# Side chains at the interface of a VapC minibinder

The target is the ribonuclease VapC from Actinomycetota: MAAVARYLADTSALARLNRPAVDAALSPLIETGQVATCGMVELEVLYSARNPADYARRQQQLRDGFERLAMPDEVWQRALEVQAALARKSAHRGAALPDLLIAATAERHGVTVLHYDHEYELIAAVTEQSVRWIVPSGTADGT

The starting binder is a helical miniprotein of 63 residues: SEEREKLVEAIKKKFTKFLKETGDADKAFELALKAVGVEDEEFIESIRKLARPYFFILDMKNQ

The site on the target is mostly helical. It mixes nonpolar residues, such as Leu14, Ile30, Val45 and Phe66, with polar and charged ones, such as Asp23, Glu31, Arg57 and Gln61.

Nothing here is measured in a lab: every structure and every effect is a computed prediction. Each candidate is made from, and compared with, the best design so far, which we call the baseline.

## The binder's third helix

Is binding preserved in the F56I variant? No, it is predicted to fall. The binder's Phe56 trades an aromatic ring for a smaller, branched side chain. Neither the start nor this candidate can be placed reliably on the target, so we cannot point to a lost contact.

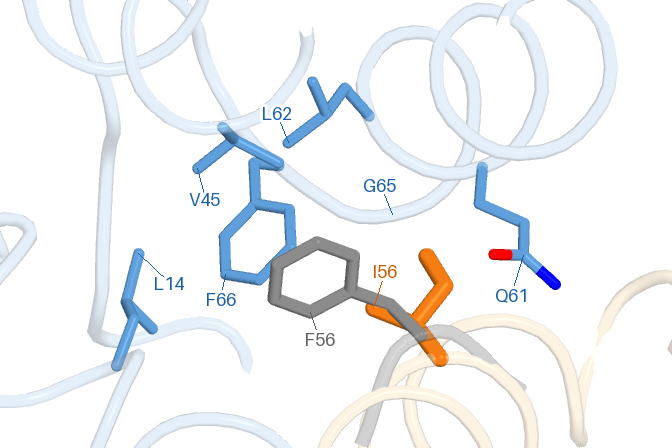
F56I, with the old side chain in gray, the new one in orange, and target residues including Leu14, Val45 and Phe66 in blue. In every panel, a dashed line is a polar contact in that particular model; some don't hold up in repeat predictions, and the text doesn't count them.

Suppose we can only afford variants that improve binding: does M60W qualify? It doesn't; predicted binding goes down. A bulky indole may be harder to accommodate than the binder's flexible Met60, but there is no dependable pose to check that against.

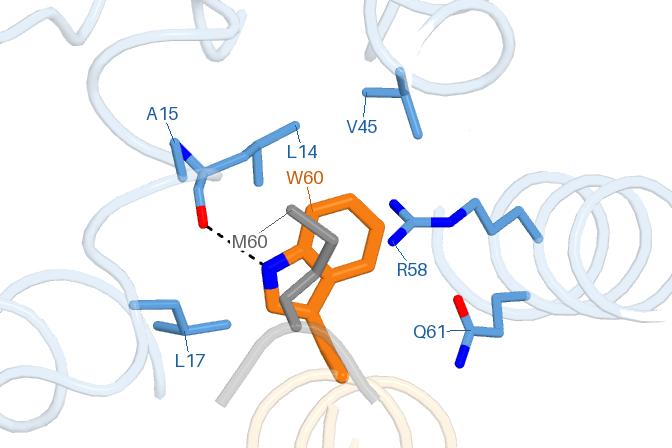
M60W with target Leu14, Leu17, Val45 and Arg58.

So if we introduce F56L, does binding go down? Yes, it drops in the prediction. The placement is still uncertain, though two aliphatic replacements now trail phenylalanine, which hints that being nonpolar is not enough here.

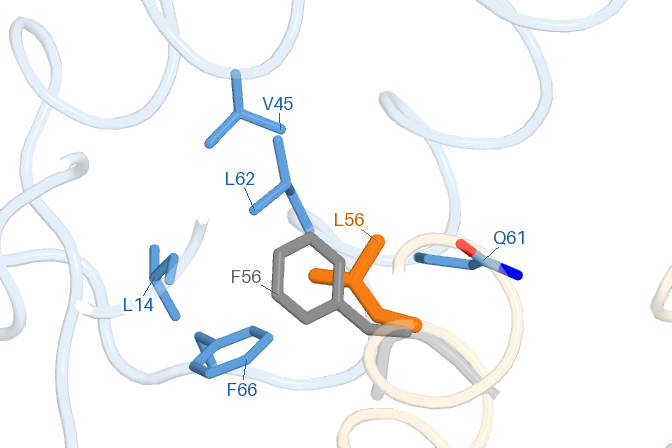
F56L with target Leu14, Val45, Leu62 and Phe66.

What verdict would you give I57L? Unfavourable; modelled binding goes down. The swap merely moves a branch along the side chain, and without a settled pose the cause stays open. The start remains our baseline.

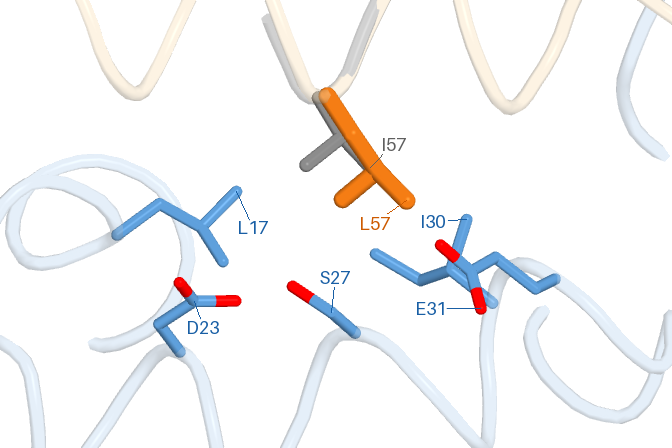
I57L with target Ser27, Ile30 and Glu31.

Should L19F/Y54H count as a gain of binding? Yes, it is predicted to gain, and it becomes the baseline. The binder now takes a definite position, with its His54 hydrogen-bonded to the target's Glu31, while Phe19, in its first helix, makes no consistent contact. It is tempting to credit the histidine, but the swaps arrive together and neither is tested alone.

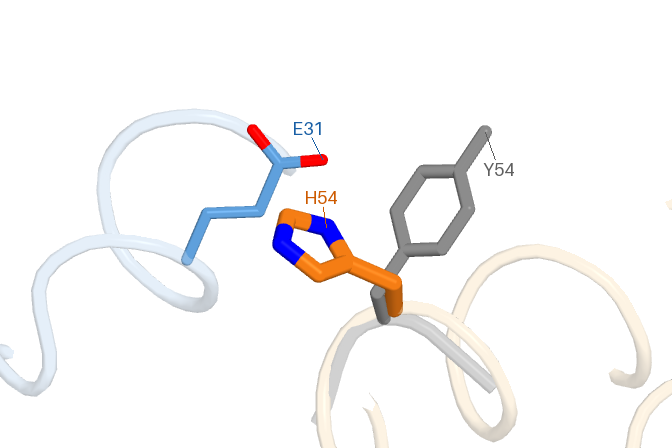
Y54H with target Glu31.

Does binding survive I57M intact? No, it is predicted to weaken. The binder's Ile57 rests against the target's Ser27, Ile30 and Glu31, and with methionine the pose becomes uncertain. Since leucine also lost earlier, isoleucine's compact, beta-branched shape may be what suits this surface.

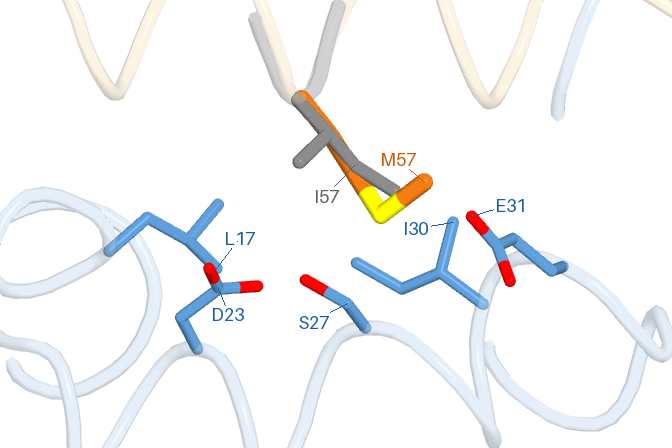
I57M with target Ser27, Ile30 and Glu31.

## Around the target's Arg58 and Gln61

If we pay only for improvements, does Q63D make the cut? It doesn't; computed binding falls. The binder's last residue, Gln63, hydrogen-bonds to the target's Arg58. You might expect aspartate to form a salt bridge there, yet the complex loses its clear arrangement. Shorter reach, or repulsion from the target's Asp54, could be responsible.

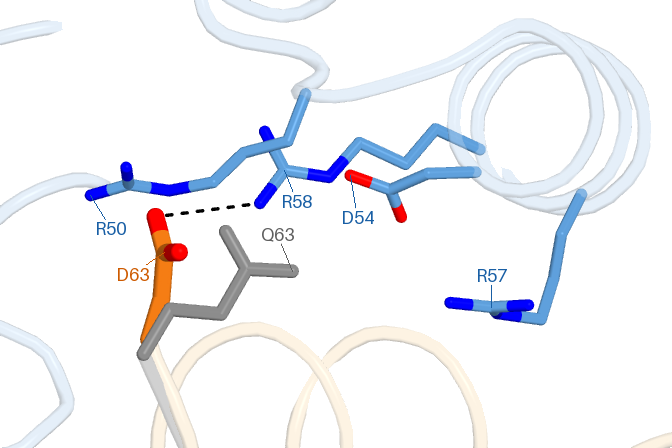
Q63D with target Arg50, Asp54, Arg57 and Arg58.

If we put in A25I, does binding drop? No, it is predicted to rise, and we keep the swap. Ala25, in the binder's second helix, has no lasting contact, whereas isoleucine just grazes the target's Gln61. Meanwhile the binder's Asp24 and Asp26 lose their contacts with the target's Arg57, including Asp24's salt bridge. The contacts do not readily explain this gain.

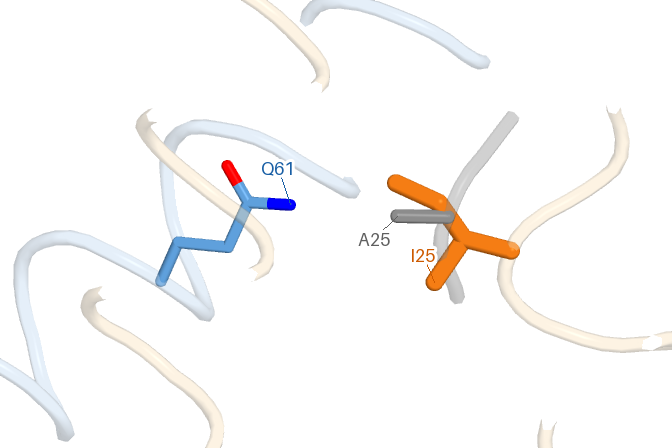
A25I with target Gln61.

How would you judge F55S? Very favourable; predicted binding rises sharply, giving a new baseline. The binder's Phe55, in the third helix, leans on the target's Gln61, while serine hydrogen-bonds to it, with a backbone hydrogen bond as well. Elsewhere, the binder's Lys12 gains a salt bridge to target Glu31, and its Phe19 and Ile25 meet target Arg57. A small polar residue probably both suits the glutamine's amide and lets the proteins settle closer.

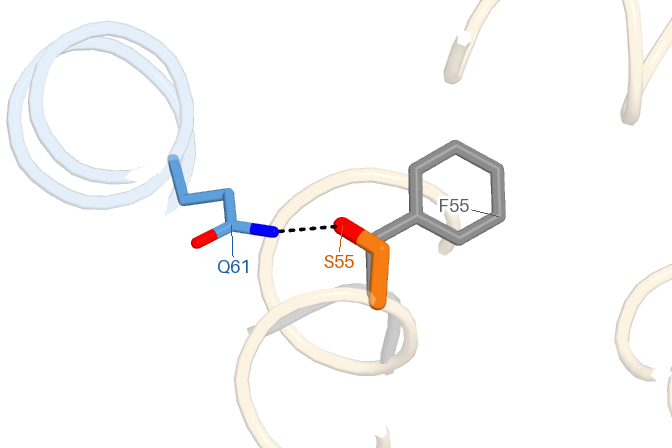
F55S with target Gln61.

## The target's nonpolar patch and its polar borders

Is K61T a gain-of-binding variant? No, the predicted loss is large. The binder's Lys61 lies along the target's Leu17 and Asn18 and forms a salt bridge with Asp23. Threonine has neither the length nor the charge, which may be why no reliable pose remains.

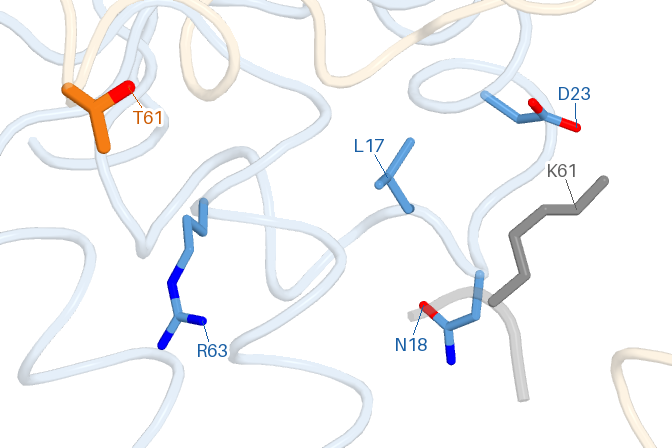
K61T laid onto the earlier design's pose, with target Leu17, Asn18 and Asp23.

Is binding preserved with I57F/K61T? No, it is greatly reduced in the model. A ring replaces the isoleucine beside the target's Ile30, the lysine that pairs with target Asp23 is gone, and the placement turns doubtful. K61T is very costly alone, so we cannot tell what I57F contributes.

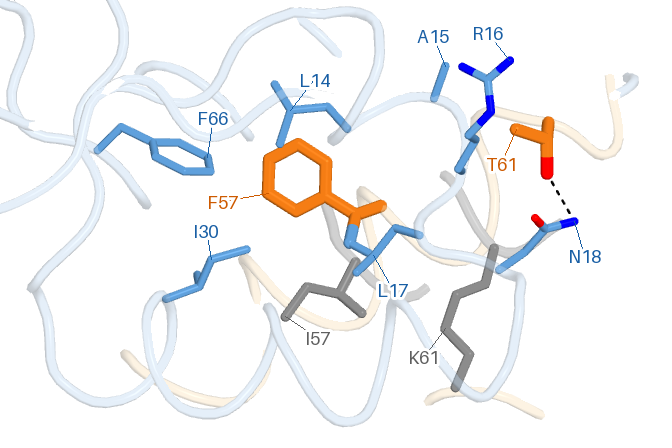
I57F/K61T with target Leu14, Leu17, Asn18 and Ile30.

On this baseline, does F56I earn a place in a budget reserved for improvements? It doesn't; predicted binding falls steeply. We can now see the binder's Phe56 nestled among the target's Leu14, Val45, Gln61, Leu62 and Phe66. Isoleucine gives no trustworthy pose, plausibly because it cannot fill this largely nonpolar hollow.

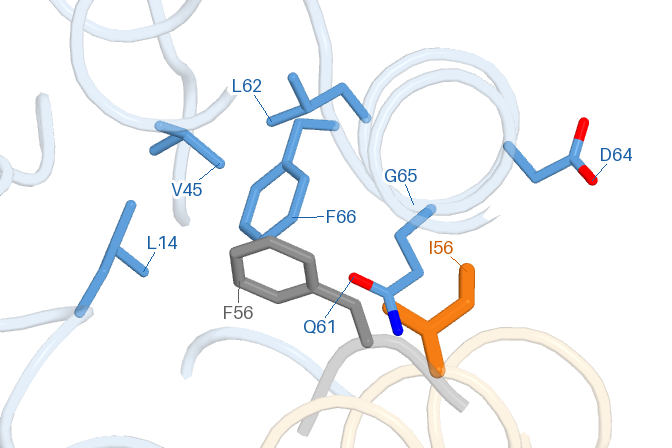
F56I with target Leu14, Val45, Gln61, Leu62 and Phe66.

So if we introduce L50E/D59L, does binding go down? Yes, it is expected to drop a long way. The binder's Leu50 brushes target Glu31, so glutamate could bring like charges together. Its Asp59, although close to the target's acidic Asp54, makes a salt bridge with target Arg57 and a hydrogen bond to Gln61, which a leucine side chain cannot do. Either swap, or both, could explain why the pose becomes unreliable.

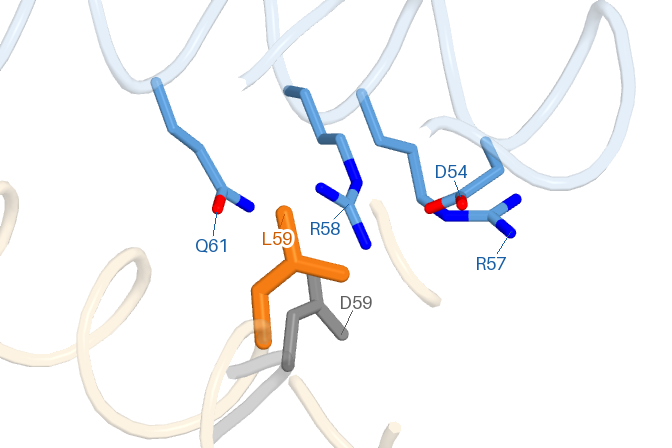
D59L with target Asp54, Arg57, Arg58 and Gln61.

What is your verdict on L50Y/K61Y? Strongly unfavourable; computed binding falls far below the baseline. Tyrosines replace the leucine near target Glu31 and the lysine paired with target Asp23, and no clear pose emerges. Losing the salt bridge would fit the K61T result, though Tyr50 may add its own cost.

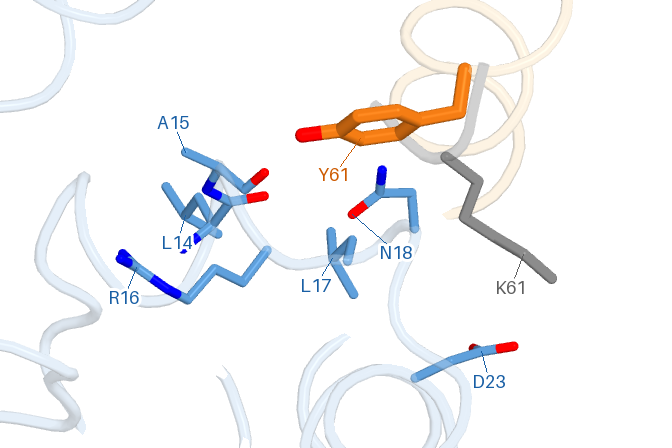
K61Y laid onto the earlier design's pose, with target Leu17, Asn18 and Asp23.

## Along the target's Arg57 to Phe66

Should we call I25Y a gain of binding? No, it is predicted to lose heavily. The binder's Ile25 by now sits against the target's Arg57, Gln60 and Gln61, and tyrosine leaves the docking unresolved. With alanine also behind isoleucine, a medium-sized side chain seems to fit this space.

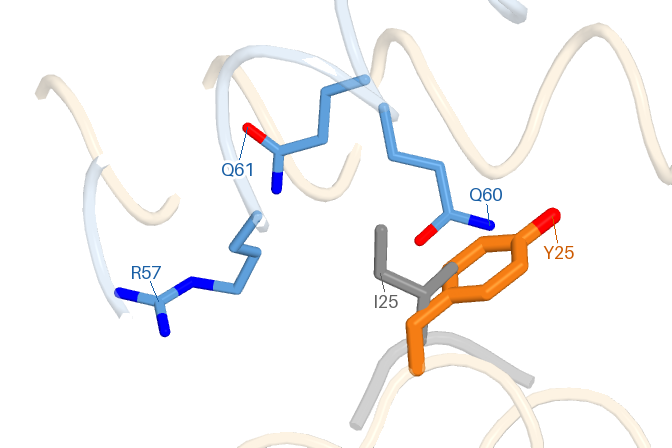
I25Y with target Arg57, Gln60 and Gln61.

Does P53L preserve binding? It is predicted to preserve and improve it, so the swap is carried forward. The binder's Pro53 touches only the target's Gly65, whereas leucine also reaches Ile30, Glu31 and Phe66. The binder's Lys49 and Leu50 now settle against target Gly65 and Glu31, respectively, although its Arg52 leaves Gln60. Leucine probably buries more nonpolar surface, and removing a proline may also steady the third helix.

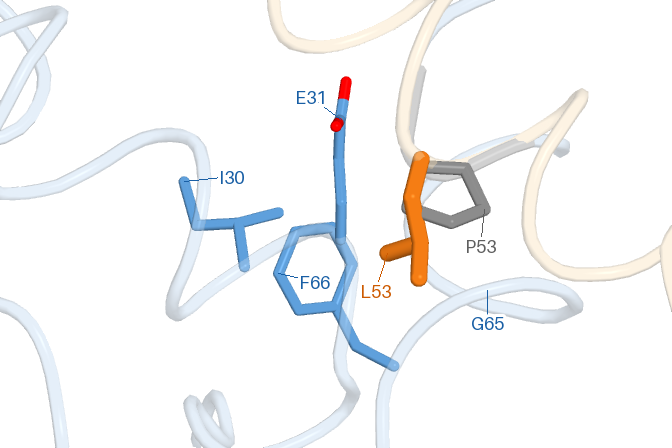
P53L with target Ile30, Glu31, Gly65 and Phe66.

With money only for better binders, does R52V qualify? It does; predicted binding goes up, and it joins the baseline. The binder's Arg52 lies against the target's Gln61 and Asp64 without forming a salt bridge. Valine keeps both contacts and adds Gly65, which suggests that close fit matters more here than charge.

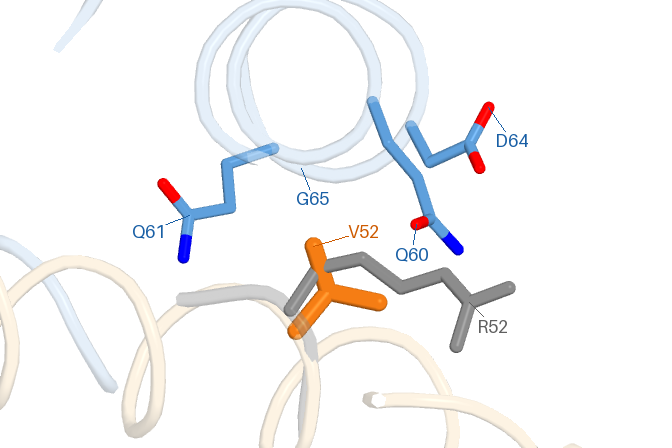
R52V with target Gln60, Gln61, Asp64 and Gly65.

And if we introduce L50V/F56I, does binding fall? Yes, modelled binding drops sharply. The binder's Val50 only skims target Glu31, where leucine packed. Its Ile56 keeps the target's Gln61 and Phe66 but loses Leu14 and Val45, and its Met60 shifts from target Leu14 to Val45. This agrees with the earlier F56I losses, though the share due to L50V is unknown.

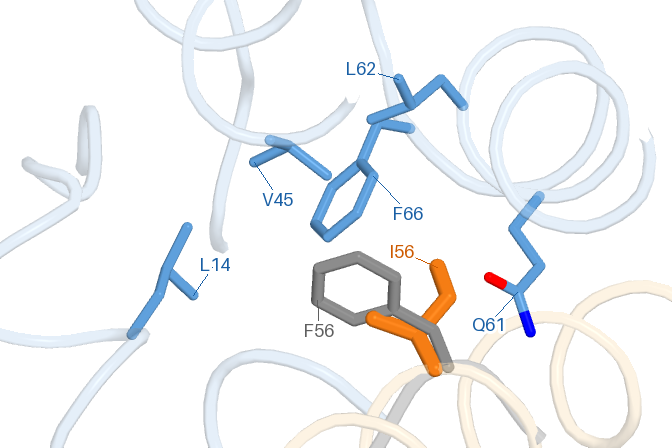
F56I with target Leu14, Val45, Gln61 and Phe66.

## The whole interface

The best design carries L19F/A25I/R52V/P53L/Y54H/F55S and is predicted to bind far better than the start: SEEREKLVEAIKKKFTKFFKETGDIDKAFELALKAVGVEDEEFIESIRKLAVLHSFILDMKNQ

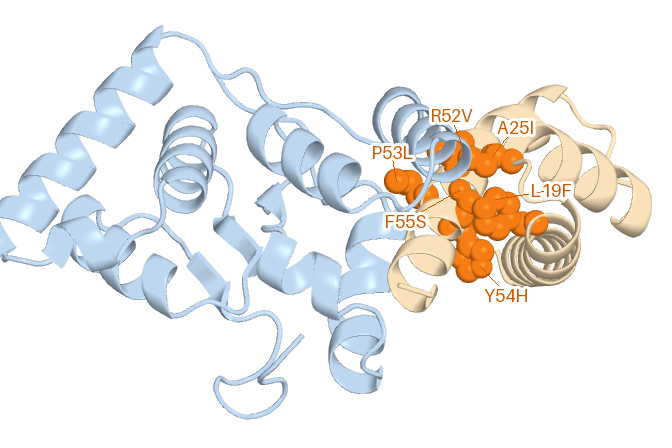
The final complex, with the target in pale blue, the binder in pale orange, and side chains that differ from the start as orange spheres.

So what does this target want? The predictions favour an interface carried by the binder's third helix, with closely fitted nonpolar side chains. These are aromatic Phe56 between target Leu14, Val45 and Phe66, Leu53 and beta-branched Ile57 against target Ile30, compact Val52 by target Gly65, and flexible Met60 on target Leu14 and Leu17. From the second helix, medium-sized Ile25 adds support.

Around these they favour matched polar partners: the binder's small Ser55 for target Gln61, its long, positive Lys61 for Asp23, and its Gln63 for Ser48 and Arg58. The binder's His54 and Asp59 pair with target Glu31 and Arg57, respectively, though neither is varied alone.

The predictions argue against shrinking the binder's Phe56, reshaping Ile57, replacing Lys61 or putting aspartate at 63. They also disfavour proline at 53 and the bulky rings tried at 25, 55 and 60.